Mutating a minibinder against the FDX-ACB domain of phenylalanine-tRNA ligase

The target is the FDX-ACB domain of the phenylalanine-tRNA ligase beta subunit from Rhodospirillum rubrum.

Target sequence: SPFQPVARDFAFVVEAGVAGDAVIKAARGADKALITDVVIFDVYQGDRLEAGRKSLALSVTLQPTDHTLSDEEIEAVSARIVGAVTKLTGGSLR

Starting binder sequence: SEELRRLLREAEAYAEKAERGELSDDEAIRARRVLRRLAMAIFRAPGLSDEERRRIYRVIHVFESLVPALRNAARFLLRELEAAQ

This is the structural model for those sequences.
Amino acid sequence: SPFQPVARDFAFVVEAGVAGDAVIKAARGADKALITDVVIFDVYQGDRLEAGRKSLALSVTLQPTDHTLSDEEIEAVSARIVGAVTKLTGGSLR
Amino acid sequence: SEELRRLLREAEAYAEKAERGELSDDEAIRARRVLRRLAMAIFRAPGLSDEERRRIYRVIHVFESLVPALRNAARFLLRELEAAQ
């Protein structure tokens, strides 16, 4: 693609038993055409969080195919990512 | 923490290169990792000194202003910094 990819980073708090793969799949499914990669780059469980919770930091790659994404478009897909993760895993944006 | 201080020094070194127009594409990739790790170190820290906070804000400003490839990582770092208050 001649259009620059955009990476957006998120941190979600989920119940400790939620699989990282479930979070990846939820985020990836938020926009199947635009999202080409989702990677967890940090996992935290410890005193900064309630017992039974963990934090997962994600990098989501957006790969446009026909135009450069505007800030408004990036924010809209970011909102869909947060919504999908929240709905499908019970997680919340940290 | 010692890891936070080390990561901050690394981020500052990349920011200085960016200010001189000397940050290569490969270095920007490495700097992105440093910014992400710094964000996670901030989240883990019990607190930040006023000096550390000021230095992190400066690093964020340099990357947001001068290095489009790092703008989103810098904004993520800012979110962690502001949540640490």

All structures and binding outcomes here are computed predictions, not experimental measurements.

Round 1 tests R36F/R44E in the binder's second helix. Arg36 forms a salt bridge with target Asp9, lies against Phe41 and hydrogen-bonds to Ser59. Binder Arg44 pairs with target Asp42, rests on Tyr44 and bonds to the Val43 backbone. The calculation strongly disfavors the mutant and cannot place it reliably on the target. Losing both salt bridges may be responsible, but the mutations cannot be judged separately. The starting sequence remains the working design.

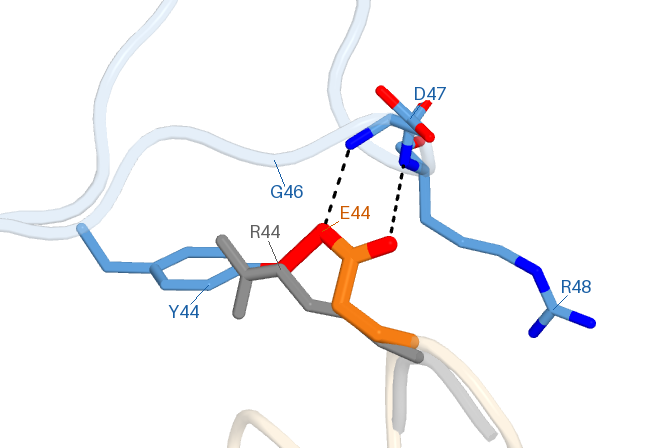
R44E near target Tyr44, Asp47 and Arg48, with the old binder laid onto the new pose, the old side chain gray, the new one orange and target residues blue. These views use one predicted model apiece and draw its polar contacts as dashes; the text counts only contacts that most of the models share.

Round 2, R44K/E80Y, changes the binder's Arg44 again, along with Glu80 in helix 4, which pairs with target Arg94. This is expected to be a much weaker binder. Lys44 still reaches target Asp42, but Tyr80 trades the salt bridge to target Arg94 for packing and a backbone hydrogen bond. Binder Arg36 also cedes its polar contacts to its neighbor Arg32. The lost charge pair and this rearrangement are plausible costs.

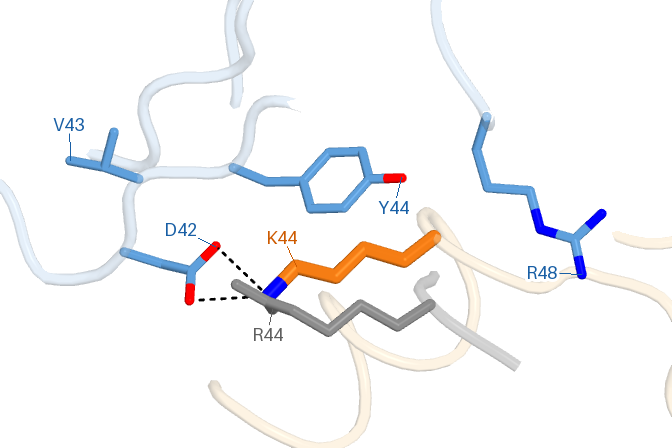
R44K beside target Asp42, Tyr44 and Arg48.

In round 3, R44H/F76T replaces the binder's Arg44 and its Phe76, which covers target Asp9, Phe10, Ala11 and Phe41. The pair is heavily disfavored by the calculation, and no dependable binding mode emerges. Threonine is probably too small to cover these strands as a phenyl ring does, though the histidine may contribute.

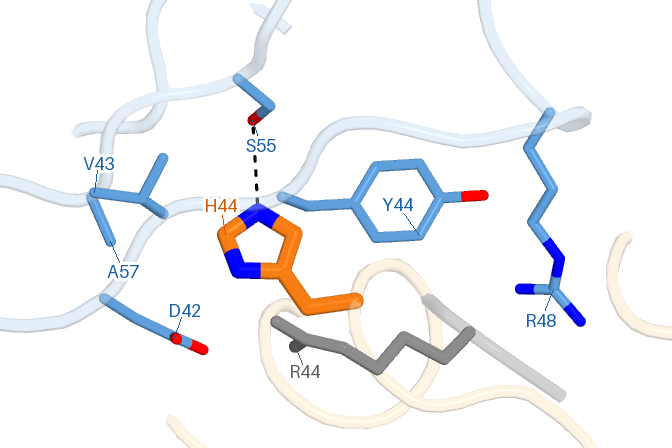
R44H with target Asp42, Val43, Tyr44 and Arg48.

Round 4 makes I42V/P46E. Binder Ile42 has no lasting contact with the target, and Pro46, in a loop, only grazes target Arg48. The calculation slightly favors the result, which becomes the working design. Both replacements touch as little as their predecessors, so the contacts do not explain the gain.

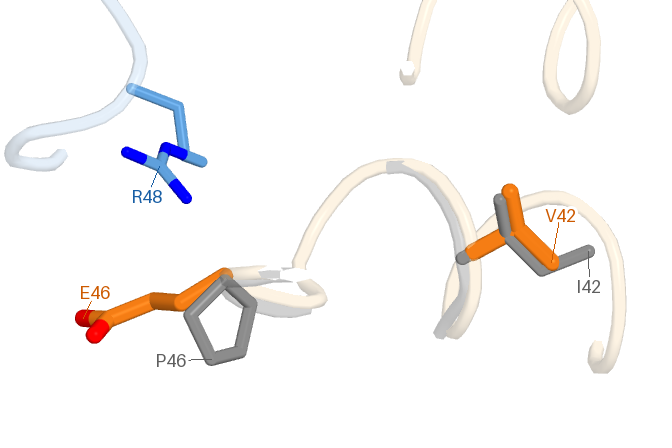
P46E and I42V, shown with target Arg48.

Round 5 tries F43L/A69N. Binder Phe43 nestles among target Tyr44, Arg48, Leu49 and Arg94, while binder Ala69 has no regular partner. Predicted binding is about the same, and neither mutation is kept. Leu43 retains only target Tyr44, suggesting that the ring's wider reach is dispensable.

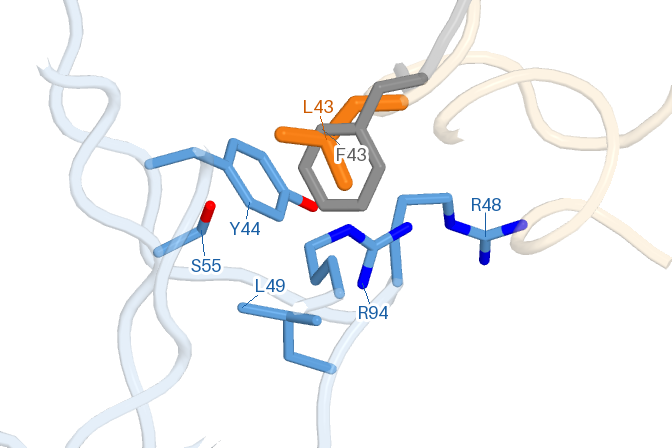
F43L among target Tyr44, Arg48, Leu49 and Arg94.

Round 6 introduces M40R/L81A. Binder Met40 lies against target Asp42 and Ala57, and binder Leu81 makes no consistent contact. The calculation has no clear preference, so the working design stands. Arg40 adds a salt bridge to target Asp42 and a hydrogen bond to Ser55, but also approaches the positive Arg94. Attraction and repulsion may roughly cancel.

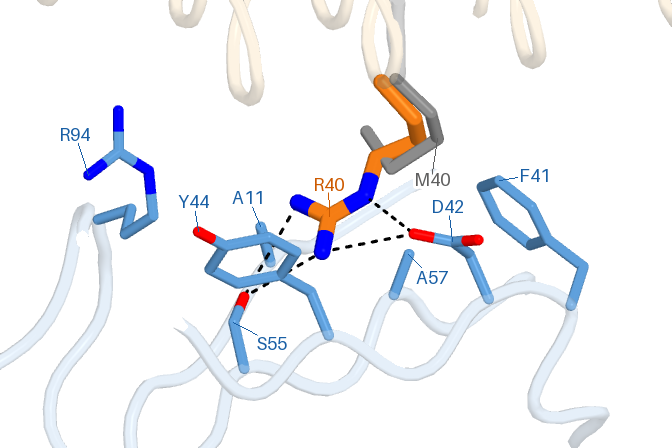
M40R with target Asp42, Ser55, Ala57 and Arg94.

Round 7, M40Q/E46Q, changes the same methionine and the binder's Glu46, which brushes target Arg48. A weaker binder is expected. Gln40 hydrogen-bonds to target Arg94 but leaves Ala57, and binder Gln46 bonds to target Asp47. Elsewhere, binder Arg71 loses a salt bridge to target Asp71. Polar groups must shed water to bond across an interface, so the new bonds may be worth too little to cover the losses.

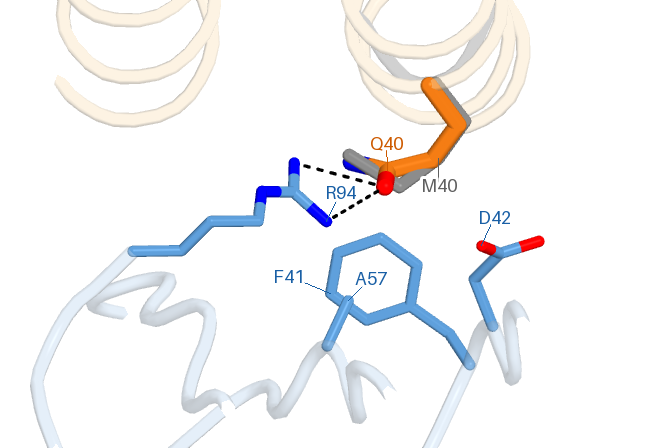
M40Q near target Asp42, Ala57 and Arg94.

Round 8 tests R32Q/A83L, at binder positions that do not steadily touch the target. This is expected to be a slightly stronger binder, and both mutations are carried forward. Leu83 now leans on target Arg94, and binder Asn72 gains hydrogen bonds to target Asp9 and packing against Ala7. Either gain could help, but neither mutation can be credited alone.

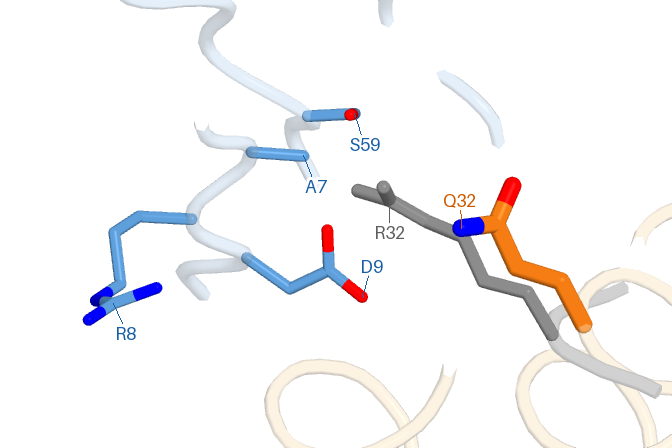
R32Q with target Ala7, Arg8, Asp9 and Ser59.

Round 9 makes R44L/E46W. Binder Arg44 still pairs with target Asp42 and rests on Tyr44, while binder Glu46 hardly reaches target Arg48. The mutant is favored by the calculation and becomes the working design. Leu44 lies against target Tyr44 and Arg48, bonding to the latter through its own backbone, and binder Trp46 settles on that arginine too. Arginine offers a hydrocarbon stem and a flat charged group that suits aromatic rings, so the added packing plausibly outweighs the lost salt bridge.

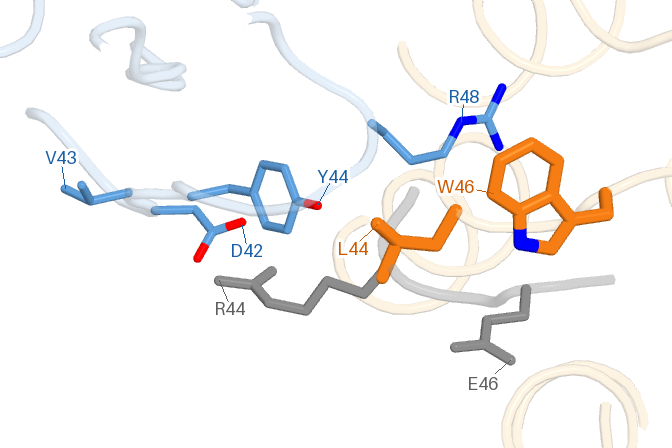
R44L and E46W beside target Asp42, Tyr44 and Arg48.

Round 10, L44R/E80Q, replaces the leucine on target Tyr44 and Arg48 and the glutamate paired with target Arg94. Expected binding hardly changes, and the working design stays. Arg44 recovers its bridge to target Asp42, while Gln80 bonds to the backbone of target Arg94. Unless the effects offset each other, neither the leucine nor the negative charge is essential.

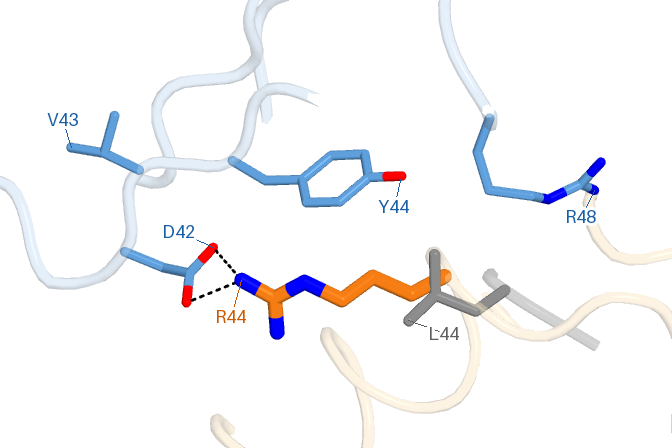
L44R with target Asp42, Val43, Tyr44 and Arg48.

Round 11 tries W46R/R79E. Binder Trp46 sits on target Arg48, and binder Arg79 touches target Leu93 and bonds to the Arg94 backbone. The calculation disfavors the pair. Arg46 still meets target Arg48 but brings a like charge close, and Glu79 drops out of the interface. Both repulsion and lost contact probably matter.

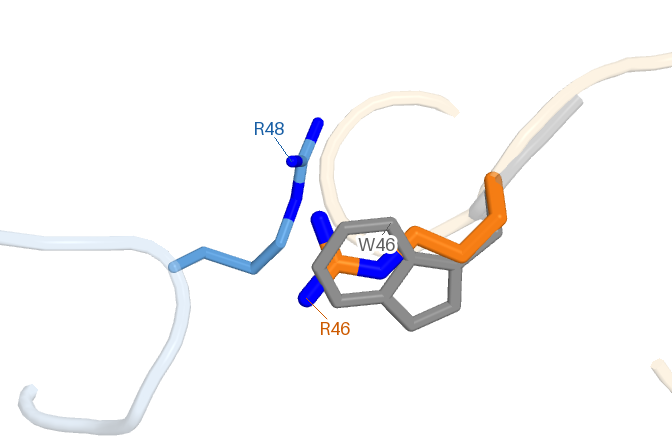
W46R next to target Arg48.

Round 12 combines F43L/E80Q. Binder Phe43 now contacts target Tyr44, Arg48 and Arg94, the last also being the partner of binder Glu80. The combination is neither favored nor disfavored by the calculation and is not adopted. Leu43 rests on target Arg94, whose backbone again bonds to the glutamine, and binder Met40 shifts onto target Ala11, Asp42 and Ala57. The interface seems able to accommodate these conservative changes.

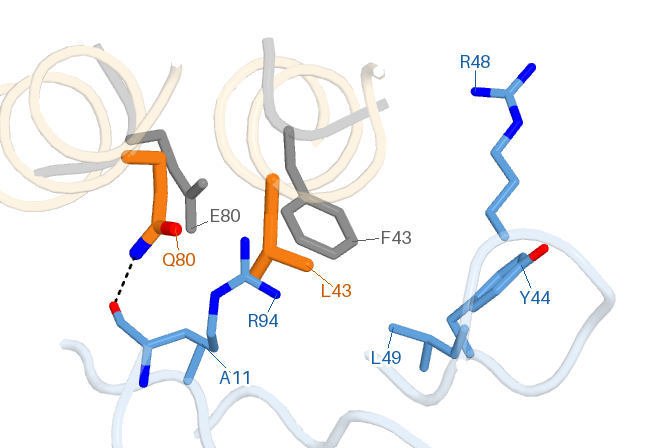
F43L and E80Q with target Tyr44, Arg48 and Arg94.

In round 13, R36T/A45W alters the arginine that holds target Asp9, Phe41 and Ser59, and a loop alanine whose backbone bonds to target Arg48. The mutant is expected to be a far weaker binder, and its placement on the target is uncertain. The parallel with round 1 points to binder Arg36 as an anchor, although the bulky tryptophan could also disturb the loop.

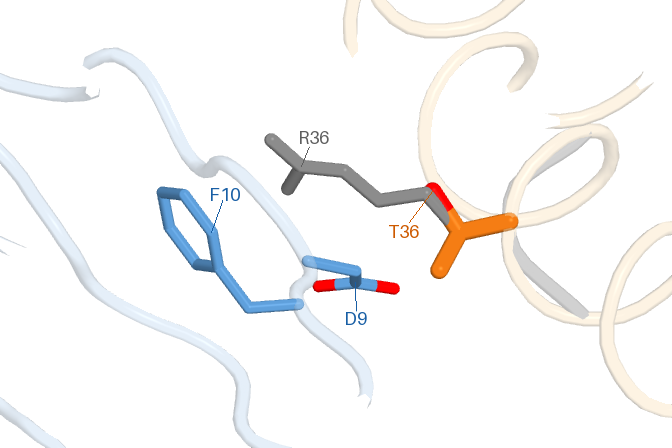
R36T near target Asp9 and Phe10, with the old binder laid onto the new pose.

Round 14, A45D/L83G, changes that loop alanine and the binder's Leu83, now only skimming target Arg94. It is disfavored by the calculation. Asp45 keeps the backbone bond to target Arg48 without forming a salt bridge, while binder Phe43 loses its bond to that arginine and binder Leu44 its packing there. The loop's fit may suffer, and glycine may also loosen the end of helix 4.

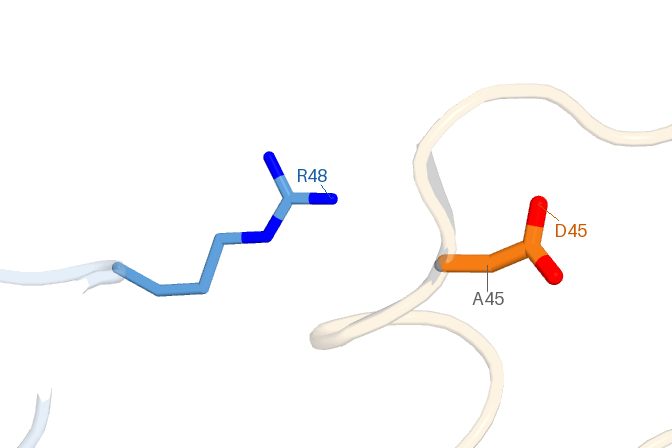
A45D beside target Arg48.

Round 15 tests L44I/W46D. Both old side chains press on target Arg48, and the leucine also on target Tyr44. Predicted binding is essentially level, leaving the working design in place. Ile44 keeps only target Tyr44, and Asp46 scarcely meets target Arg48. The contacts do not explain this tolerance, though loose attraction between opposite charges might compensate for the lost packing.

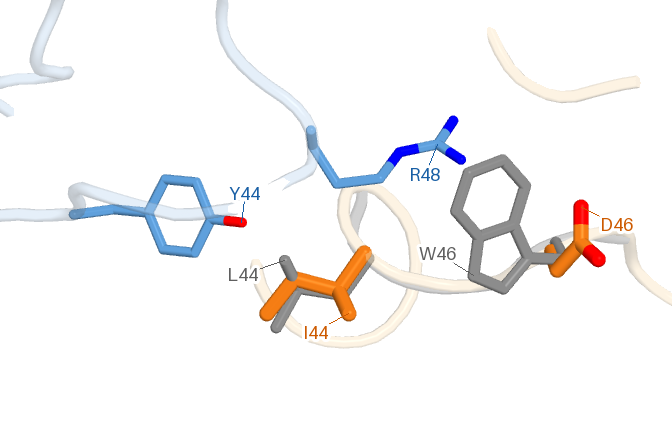
L44I and W46D with target Tyr44 and Arg48.

Round 16 makes F43L/N72D. Binder Phe43 touches target Tyr44, Arg48 and Arg94, while binder Asn72 runs along target Ala7, Arg8 and Asp9, hydrogen-bonding to the aspartate. The calculation strongly disfavors this mutant and finds no convincing complex. Because F43L is tolerated in rounds 5 and 12, suspicion falls on N72D, which would put a negative charge in place of a hydrogen-bond donor beside target Asp9.

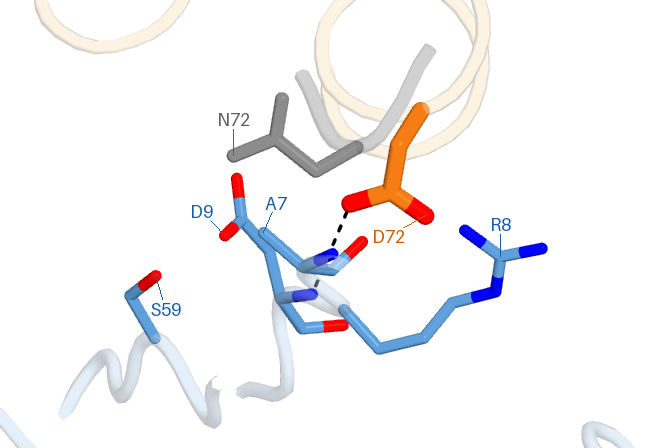
N72D near target Ala7, Arg8, Asp9 and Ser59.

Round 17, E80L/L83A, replaces the glutamate bridging to target Arg94 and the leucine that lightly touches it. A much weaker binder is expected. Leu80 lies against target Ala11 and Arg94, and binder Met40 and Phe43 both leave target Tyr44. Taken with the tyrosine and glutamine variants, this suggests that binder position 80 needs a flexible polar side chain more than extra packing.

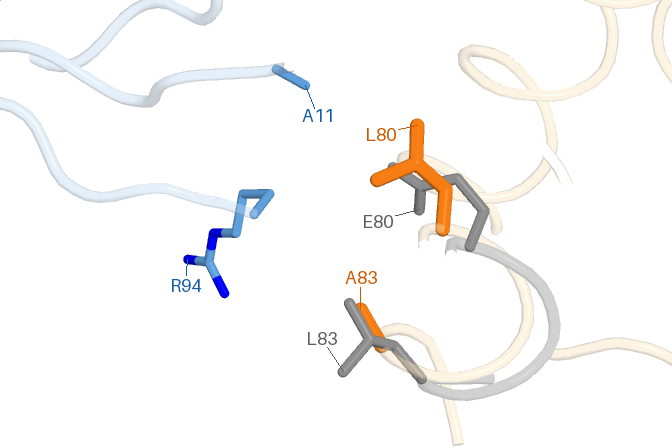
E80L and L83A with target Ala11 and Arg94.

The best design overall is the working design from round 9, which carries R32Q/I42V/R44L/P46W/A83L relative to the start. It is expected to be a much stronger binder than the starting sequence, and its interface is predicted with confidence.

Final binder sequence: SEELRRLLREAEAYAEKAERGELSDDEAIRAQRVLRRLAMAVFLAWGLSDEERRRIYRVIHVFESLVPALRNAARFLLRELELAQ

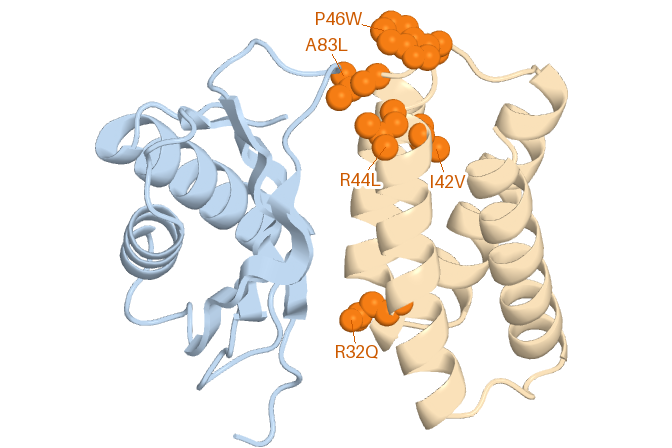
The whole final complex, with the target pale blue, the binder pale orange and side chains that differ from the start as orange spheres.

Against the target's strands, the predictions favor three binder residues: an arginine at 36 to engage target Asp9, Phe41 and Ser59, a neutral hydrogen-bond donor at 72 beside target Asp9, and a broad aromatic ring at 76 over target Phe10, Ala11 and Phe41. Near target Leu93 and Arg94, they favor the binder's Arg79, with glutamate or glutamine at 80. Since every round changes two residues, these assignments are inferences.

Around target Tyr44 and Arg48 there is more freedom. The predictions favor covering this patch with binder Met40, Phe43, Leu44 and Trp46 while keeping Ala45 small, yet variants with leucine at 43, isoleucine or arginine at 44, or aspartate at 46 fare about as well. A salt bridge to target Asp42 appears optional. The changes to avoid, as predicted, are removing the binder's Arg36, shrinking its Phe76, placing acids at 45, 72 or 79, setting a positive charge at 46 against target Arg48, and putting a hydrophobic or aromatic side chain at 80.